# Minibinder designs against a Bacteroidota 3-hydroxyacyl-[acyl-carrier-protein] dehydratase

Target sequence: MLIPHFYSVKEFNFTDNQLKSIIELNPEHDVFKGHFPNNPVTPGVCMLQILKELTEQATNTNLFIKECSNVKFMALINPEVNPILEITIDINPLEENFKIKASASFNETVALKVNALLTQQL

Starting binder: DERARRFERENKPYVEAAAELFKRMTGRKELSPKIRRVVLELLLAAYLLMENGGKKAVEVSFSFAQ

Predicted structure:
Amino acid sequence: MLIPHFYSVKEFNFTDNQLKSIIELNPEHDVFKGHFPNNPVTPGVCMLQILKELTEQATNTNLFIKECSNVKFMALINPEVNPILEITIDINPLEENFKIKASASFNETVALKVNALLTQQL
Amino acid sequence: DERARRFERENKPYVEAAAELFKRMTGRKELSPKIRRVVLELLLAAYLLMENGGKKAVEVSFSFAQ
């Protein structure tokens, strides 16, 4: 976990190349003091790191983000109001890489969609 | 453009921490201008979404070929 104590995994189910996970953000984390003062919003870079880490856990590999063809921000993720996120990641092997389609949701609101290519090699 | 420069100036330590994270996440060796630009886009996405009241999604893309 590259950002210590940023989130915890509450559920983790990986079947048929689809991960369904429930995570809990830590609203007391120092990241939220800088993004933004008195208005905590989960940074996109942190969400990308979470998605990478969950994919690494599901595949038992070390991965790097080679590209994101799309990162779509649809709603703000306030960790003080909605710390519980439902994560779905479709993980499709592509040669030595993984092509993923991911979403993060709270209370049936889809807040983030990501299409990315993760690579095992630099 | 002017908004991104102001945000970077006013939040420099935070932007640099996010850029280092993004560098590691992508496996890059150096904090290139491209890494910094993408990080600013990712950090400002929340600000842009707040400005439009959540009515228009904010989209970012990037690629580190080779």
């Amino acid at each position: 976990m590259l950002i210590p104590h940023f989130y915890s995994v509450k559920e983790f189910n990986f079947t048929d190349n689809q991960l369904k996970s429930i995570i809990e953000l830590n609203p007391e984390h120092d990241v939220f003091k800088g993004h933004f003062p008195n208005n905590p919003v989960t940074p996109g870079v942190c969400m990308l790191q979470i998605l990478k880490e969950l994919t690494e856990q599901a595949t038992n590999t070390n991965l790097f983000i080679k590209e994101c063809s799309n990162v779509k921000f649809m709603a703000l993720i306030n960790p003080e109001v909605n710390p519980i996120l439902e994560i779905t990641i479709d993980i499709n092997p592509l040669e030595e890489n993984f092509k993923i389609k991911a979403s993060a949701s709270f209370n049936e609101t889809v807040a983030l969609k990501v299409n990315a290519l993760l690579t095992q090699q630099l | 453009d002017e908004r991104a420069r102001r945000f970077e100036r006013e939040n420099k330590p935070y932007v640099e921490a996010a850029a280092e994270l993004f560098k590691r996440m992508t496996g890059r060796k150096e904090l290139s201008p491209k890494i910094r630009r993408v990080v600013l886009e990712l950090l400002l996405a929340a600000y842009l979404l707040m400005e439009n009241g959540g009515k228009k999604a904010v989209e970012v893309s990037f690629s580190f070929a080779q």

All structures and changes in binding described here are computed, not measured.

## T26V

Binder T26, in helix 1, only grazes target F64, I65 and L122. With valine there, predicted binding is essentially unchanged. Valine packs against target I65, but the contact brings no clear benefit, and the starting binder remains the working design.

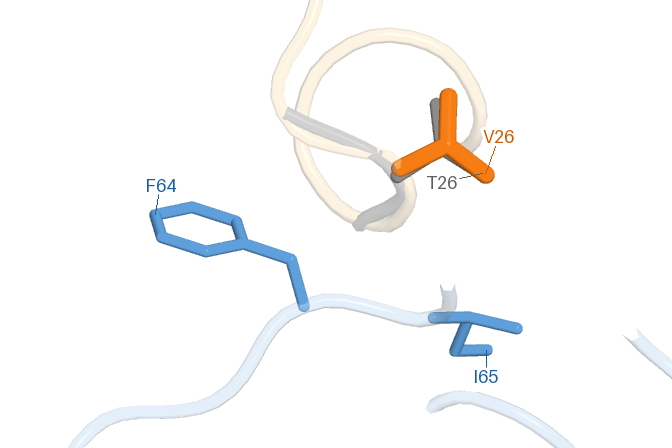
T26V near target F64 and I65, with the old side chain gray, the new one orange and target residues blue. Each close-up shows one of several predicted models, with close polar atoms joined by dashes; the discussion ignores those that don't recur across predictions.

## M25S/L42E/L43V/A45Q

In helix 1, M25 lies against target L48, Q49, K52 and I65. In helix 2, L42 meets target V45, L48 and F73, L43 forms a backbone hydrogen bond with H35, and A45 rests on F73.

Predicted binding is much weaker. Serine hydrogen-bonds to target Q49, glutamate to the G44 backbone, and valine packs on H35 and F36, while glutamine finds no steady partner. Putting polar groups against a largely nonpolar surface may be costly, though no swap is isolated.

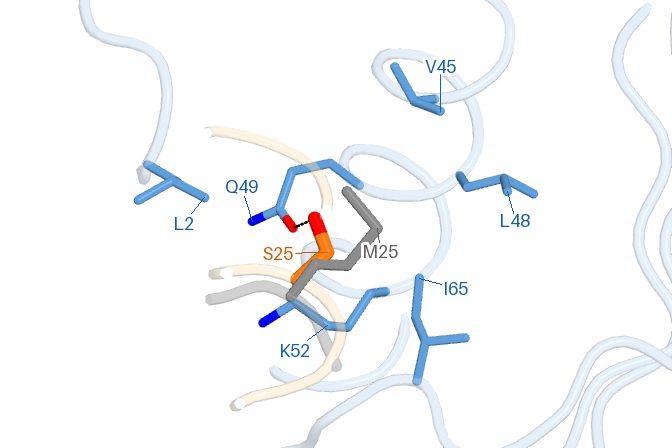
M25S with target L2, V45, L48, Q49, K52 and I65.

## A46E/M50F/F62Y/F64L

In helix 2, A46 touches target F36 and V41, and M50 touches F36 and L76. On the binder's strand, F62 contacts target L48, I65, E67 and C68, while F64 pairs with the K66 backbone.

The calculation disfavors this design. Glutamate hydrogen-bonds to target H35 and the G44 backbone, phenylalanine adds N39, and leucine packs on K66 and E67. Tyrosine loses L48, I65 and E67 as its backbone pairing shifts to S69. That shift, or a partly buried charge at binder position 46, could outweigh the gains.

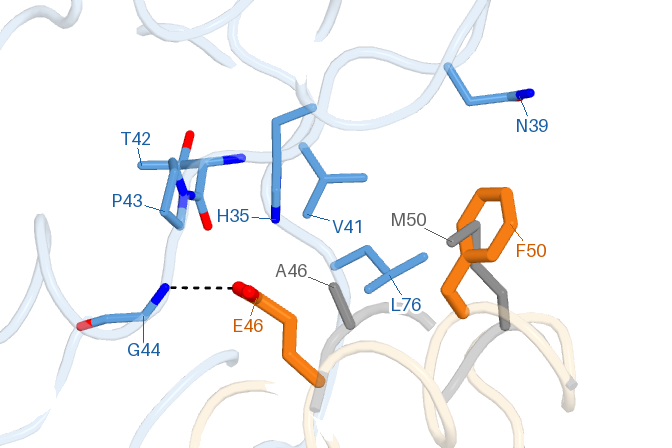
A46E and M50F near target H35, N39, V41, P43, G44 and L76.

## A46L

Here the helix 2 alanine beside target F36 and V41 is replaced alone. The swap is predicted to improve binding, and it enters the working design. Leucine reaches target P43, F73 and L76, probably filling a hydrophobic hollow that alanine leaves open. This apparently offsets binder L42 losing target V45 and L48.

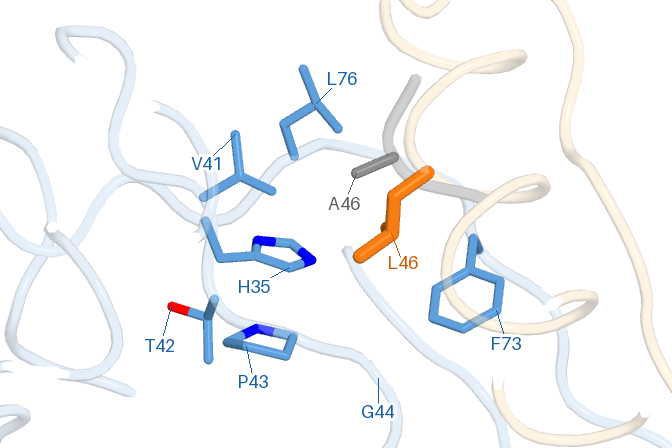
A46L among target H35, V41, P43, F73 and L76.

## L46W

The leucine against target P43, F73 and L76 now becomes tryptophan. Predicted binding is reduced, so leucine stays. The indole contacts target F36, V41 and L76 but misses P43 and F73, and the binder's L49 and M50 each lose a contact. The ring seems too bulky to sit where leucine does.

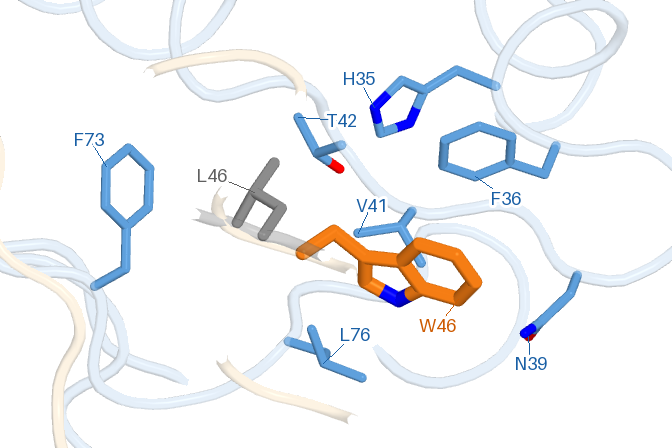
L46W near target H35, F36, V41, F73 and L76.

## E59K

Strand residue E59 lies against target K72. Reversing its charge is predicted to impair binding severely. The new lysine still packs on K72, bringing two positive charges together, and repulsion is the likely cause.

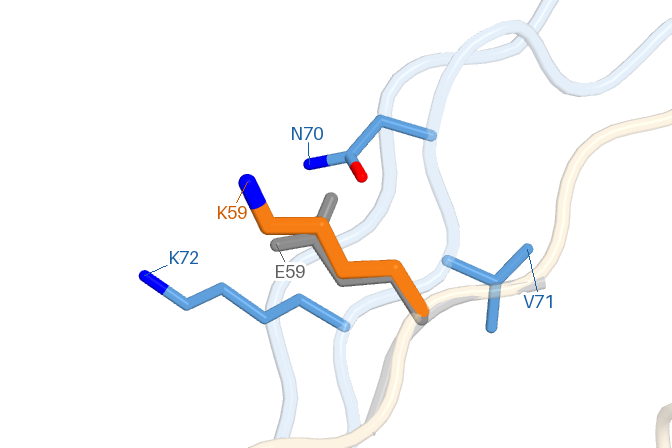
E59K beside target N70, V71 and K72.

## A18L/L21G/G27M/V60L

In helix 1, A18 brushes target V45, and L21 packs on L2, I3 and V45. Loop residue G27 lightly touches target F64 and L122, and strand residue V60 pairs with the V71 backbone.

This design is inferior by the score. Methionine gains target F64 and Q121, and the strand pairing survives, but leucine 18 and glycine 21 make only marginal contact. Glycine removes nonpolar packing and tends to destabilize helices, making it a plausible but unproven cause.

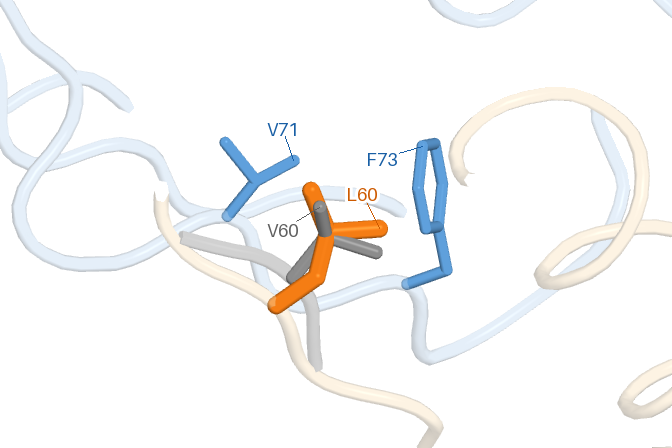
V60L next to target V71 and F73.

## L21I/M25V/E59Q/F64M

Binder L21 contacts target L2, I3 and V45, and M25 spans V45, L48, Q49, K52 and I65. On the strand, E59 meets target K72 and F64 pairs with K66.

The calculation shows no clear preference, and the working design stands. Isoleucine settles on target V45 and Q49, valine retains L48, Q49 and I65, and methionine keeps the K66 pairing. Glutamine still meets K72, suggesting that binder position 59 can be neutral, although the other swaps could mask a loss.

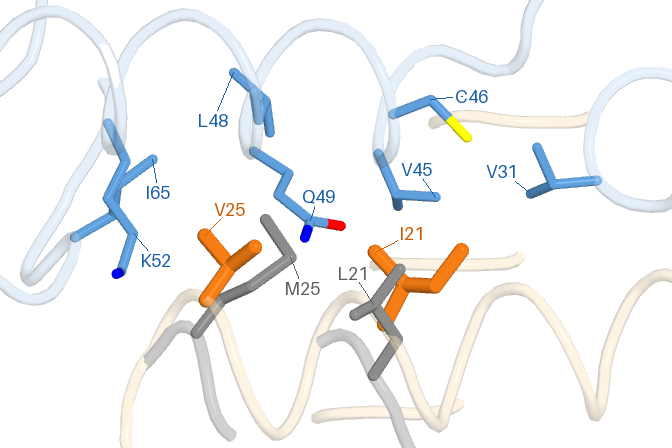
M25V and L21I near target V45, L48, Q49, K52 and I65.

## P13A/L31P/L44V/L46A

Binder P13 (helix 1), L31 (loop) and L44 (helix 2) have no lasting target contacts, whereas L46 sits against target P43, F73 and L76.

Predicted binding is sharply reduced. The first three positions stay off the interface, and alanine only skims target H35, F36 and L76. Binder L21 and R24 also lose target L2. Emptying the hollow probably contributes, as alanine was already inferior to leucine, and the other swaps may disturb the binder's fold.

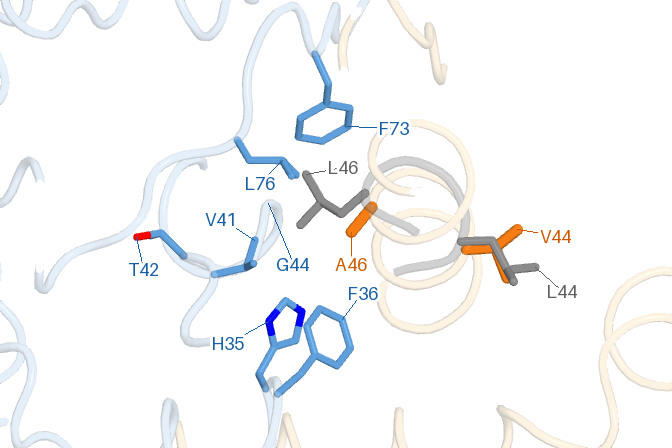
L46A and L44V with target H35, F36, V41, F73 and L76.

## A4E

A4, early in helix 1, has no steady partner on the target. The swap leaves predicted binding about the same and is not retained. Glutamate also stays clear of the target, which probably explains why its charge is tolerated.

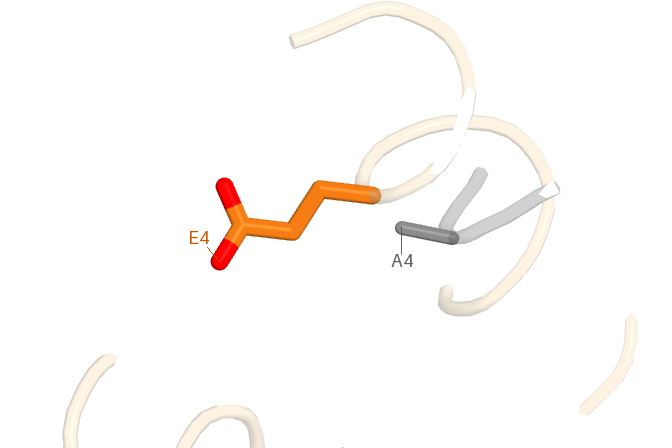
A4E, with no target residue close enough to be drawn.

## A65S

A65, just beyond the binder's strand, makes glancing contact with target K66. Serine here is strongly disfavored by the calculation. It touches K66 just as lightly, and the contacts do not explain the loss.

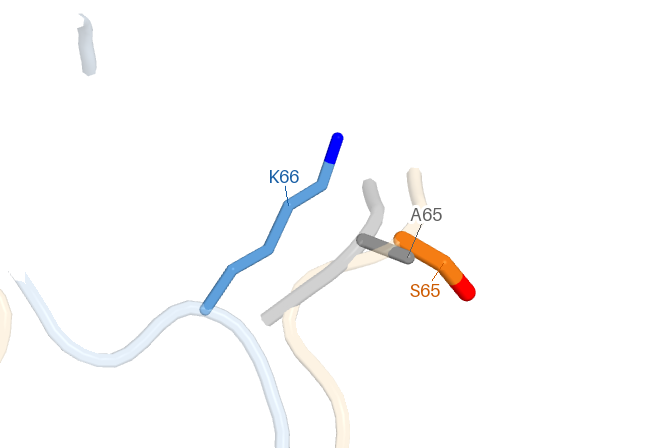
A65S beside target K66.

## Y14F/A18M/M25A/G54E

In helix 1, Y14 packs on target H35 and P43, A18 grazes V45, and M25 covers V45, L48, Q49, K52 and I65. G54, in the loop after helix 2, just reaches target M74.

Predicted binding is stronger, and all four swaps join the working design. Phenylalanine lies against target V31, G34 and H35, and methionine reaches P43 and C46. Glutamate packs on A75 and L76 and hydrogen-bonds to the L76 backbone. Alanine keeps only the backbone bond to I65, against which binder T26 now packs. The broader coverage may explain the gain, but no single swap can be credited.

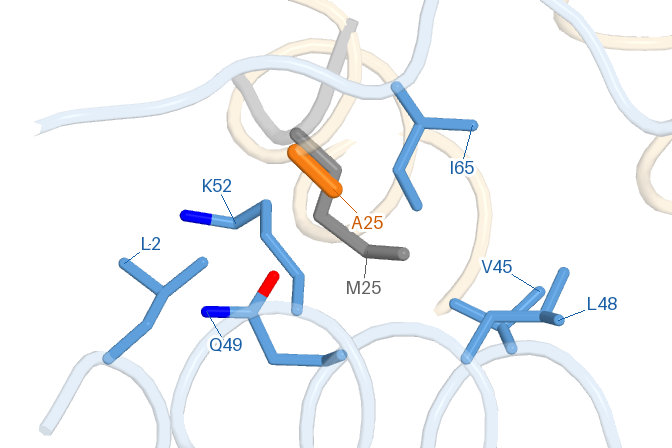
M25A with target L2, V45, L48, Q49, K52 and I65.

## L21I

L21 now rests on target L2 and I3. Its isomer is roughly equivalent by the score, and leucine is kept. Isoleucine trades target L2 for V45 while holding I3, apparently exchanging one nonpolar contact for a comparable one.

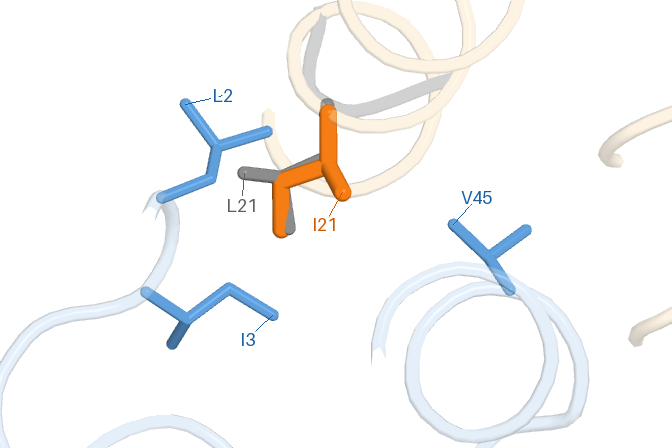
L21I among target L2, I3 and V45.

## F14W/R28I/L43T/F62V

Binder F14 contacts target V31, G34 and H35. Loop residue R28 and helix 2 residue L43 lightly touch target L122 and H35, respectively, and F62 packs on L48, I65, E67 and C68.

Together the swaps are predicted to impair binding greatly. Tryptophan exchanges target V31 for P43, isoleucine gains F64 and threonine gains F36, but valine retains only C68. Tyrosine at binder position 62 lost the same three contacts in another disfavored design, which suggests, without proving, that phenylalanine matters there.

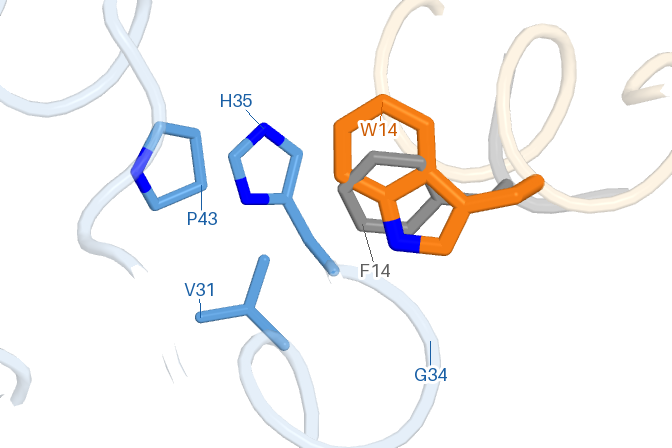
F14W near target V31, G34, H35 and P43.

## A57P

A57, in the loop before the strand, touches target K72 and M74. Predicted binding hardly changes, and alanine stays. Proline keeps both contacts, so the loop seems to accept its rigid ring without benefiting.

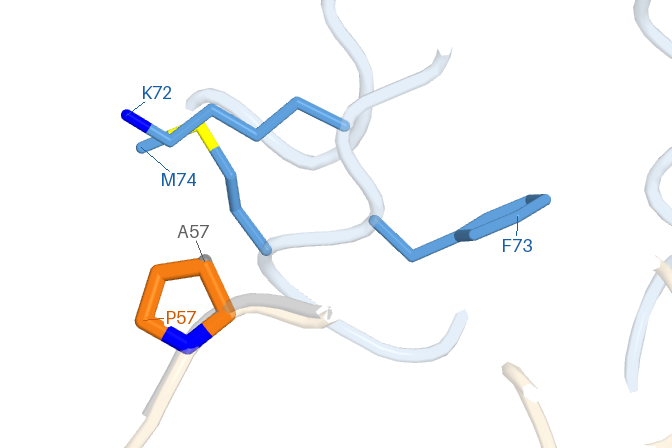
A57P beside target K72, F73 and M74.

## G27F/L46I/V60Q/F64E

Loop residue G27 skims target F64 and L122, and L46 packs on P43, F73 and L76. Binder V60 and F64 pair with the backbones of target V71 and K66.

Predicted binding is far weaker. The binder cannot be placed reliably, so its new contacts are unknown. Two polar swaps on the strand, an altered branch point at position 46 or a bulky loop residue could each contribute.

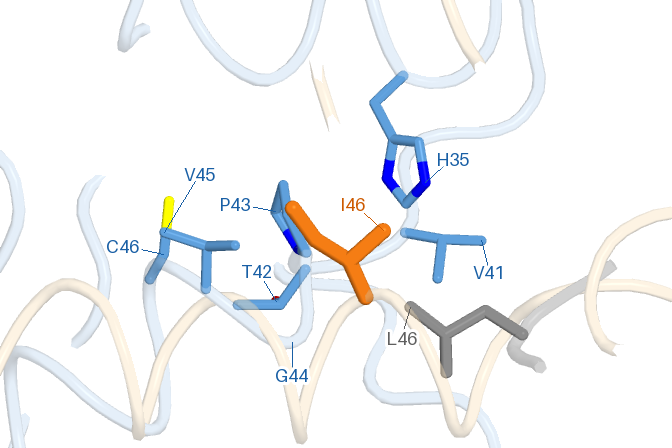
L46I laid onto the earlier design's pose, near target H35, V41, P43, G44 and V45.

## What the predictions favor

The best design carries Y14F/A18M/M25A/A46L/G54E. It is superior to the starting binder by the score, and its interface is modelled with confidence.

Final binder: DERARRFERENKPFVEAMAELFKRATGRKELSPKIRRVVLELLLALYLLMENGEKKAVEVSFSFAQ

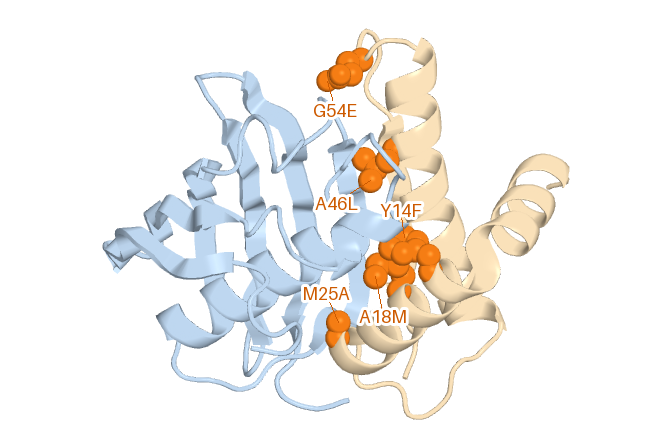
The final complex, with the target pale blue, the binder pale orange and side chains that differ from the start as orange spheres.

The predictions favor a binder whose strand pairs, through positions 58, 60, 62 and 64, with the backbones of target F73, V71, C68 and K66, while its helices cover the neighboring nonpolar surface. The clearest preference is for leucine at binder position 46, against target P43, F73 and L76. Alanine appears too small and tryptophan too large. Nonpolar binder residues 42, 45, 49 and 50 surround it, and phenylalanine at 62 appears best for reaching target L48 and I65.

Helix 1 accepts leucine or isoleucine at 21 and does not need methionine at 25. Phenylalanine at 14, methionine at 18, alanine at 25 and glutamate at 54 are favored as a set. Opposite target K72, glutamate suits binder position 59, and glutamine may serve.

The calculation argues against positive charge at 59 and, for unclear reasons, serine at 65. On the weaker evidence of combined swaps, it also disfavors glycine at 21 and charged or polar side chains at 42, 45 and 46, even when they add hydrogen bonds.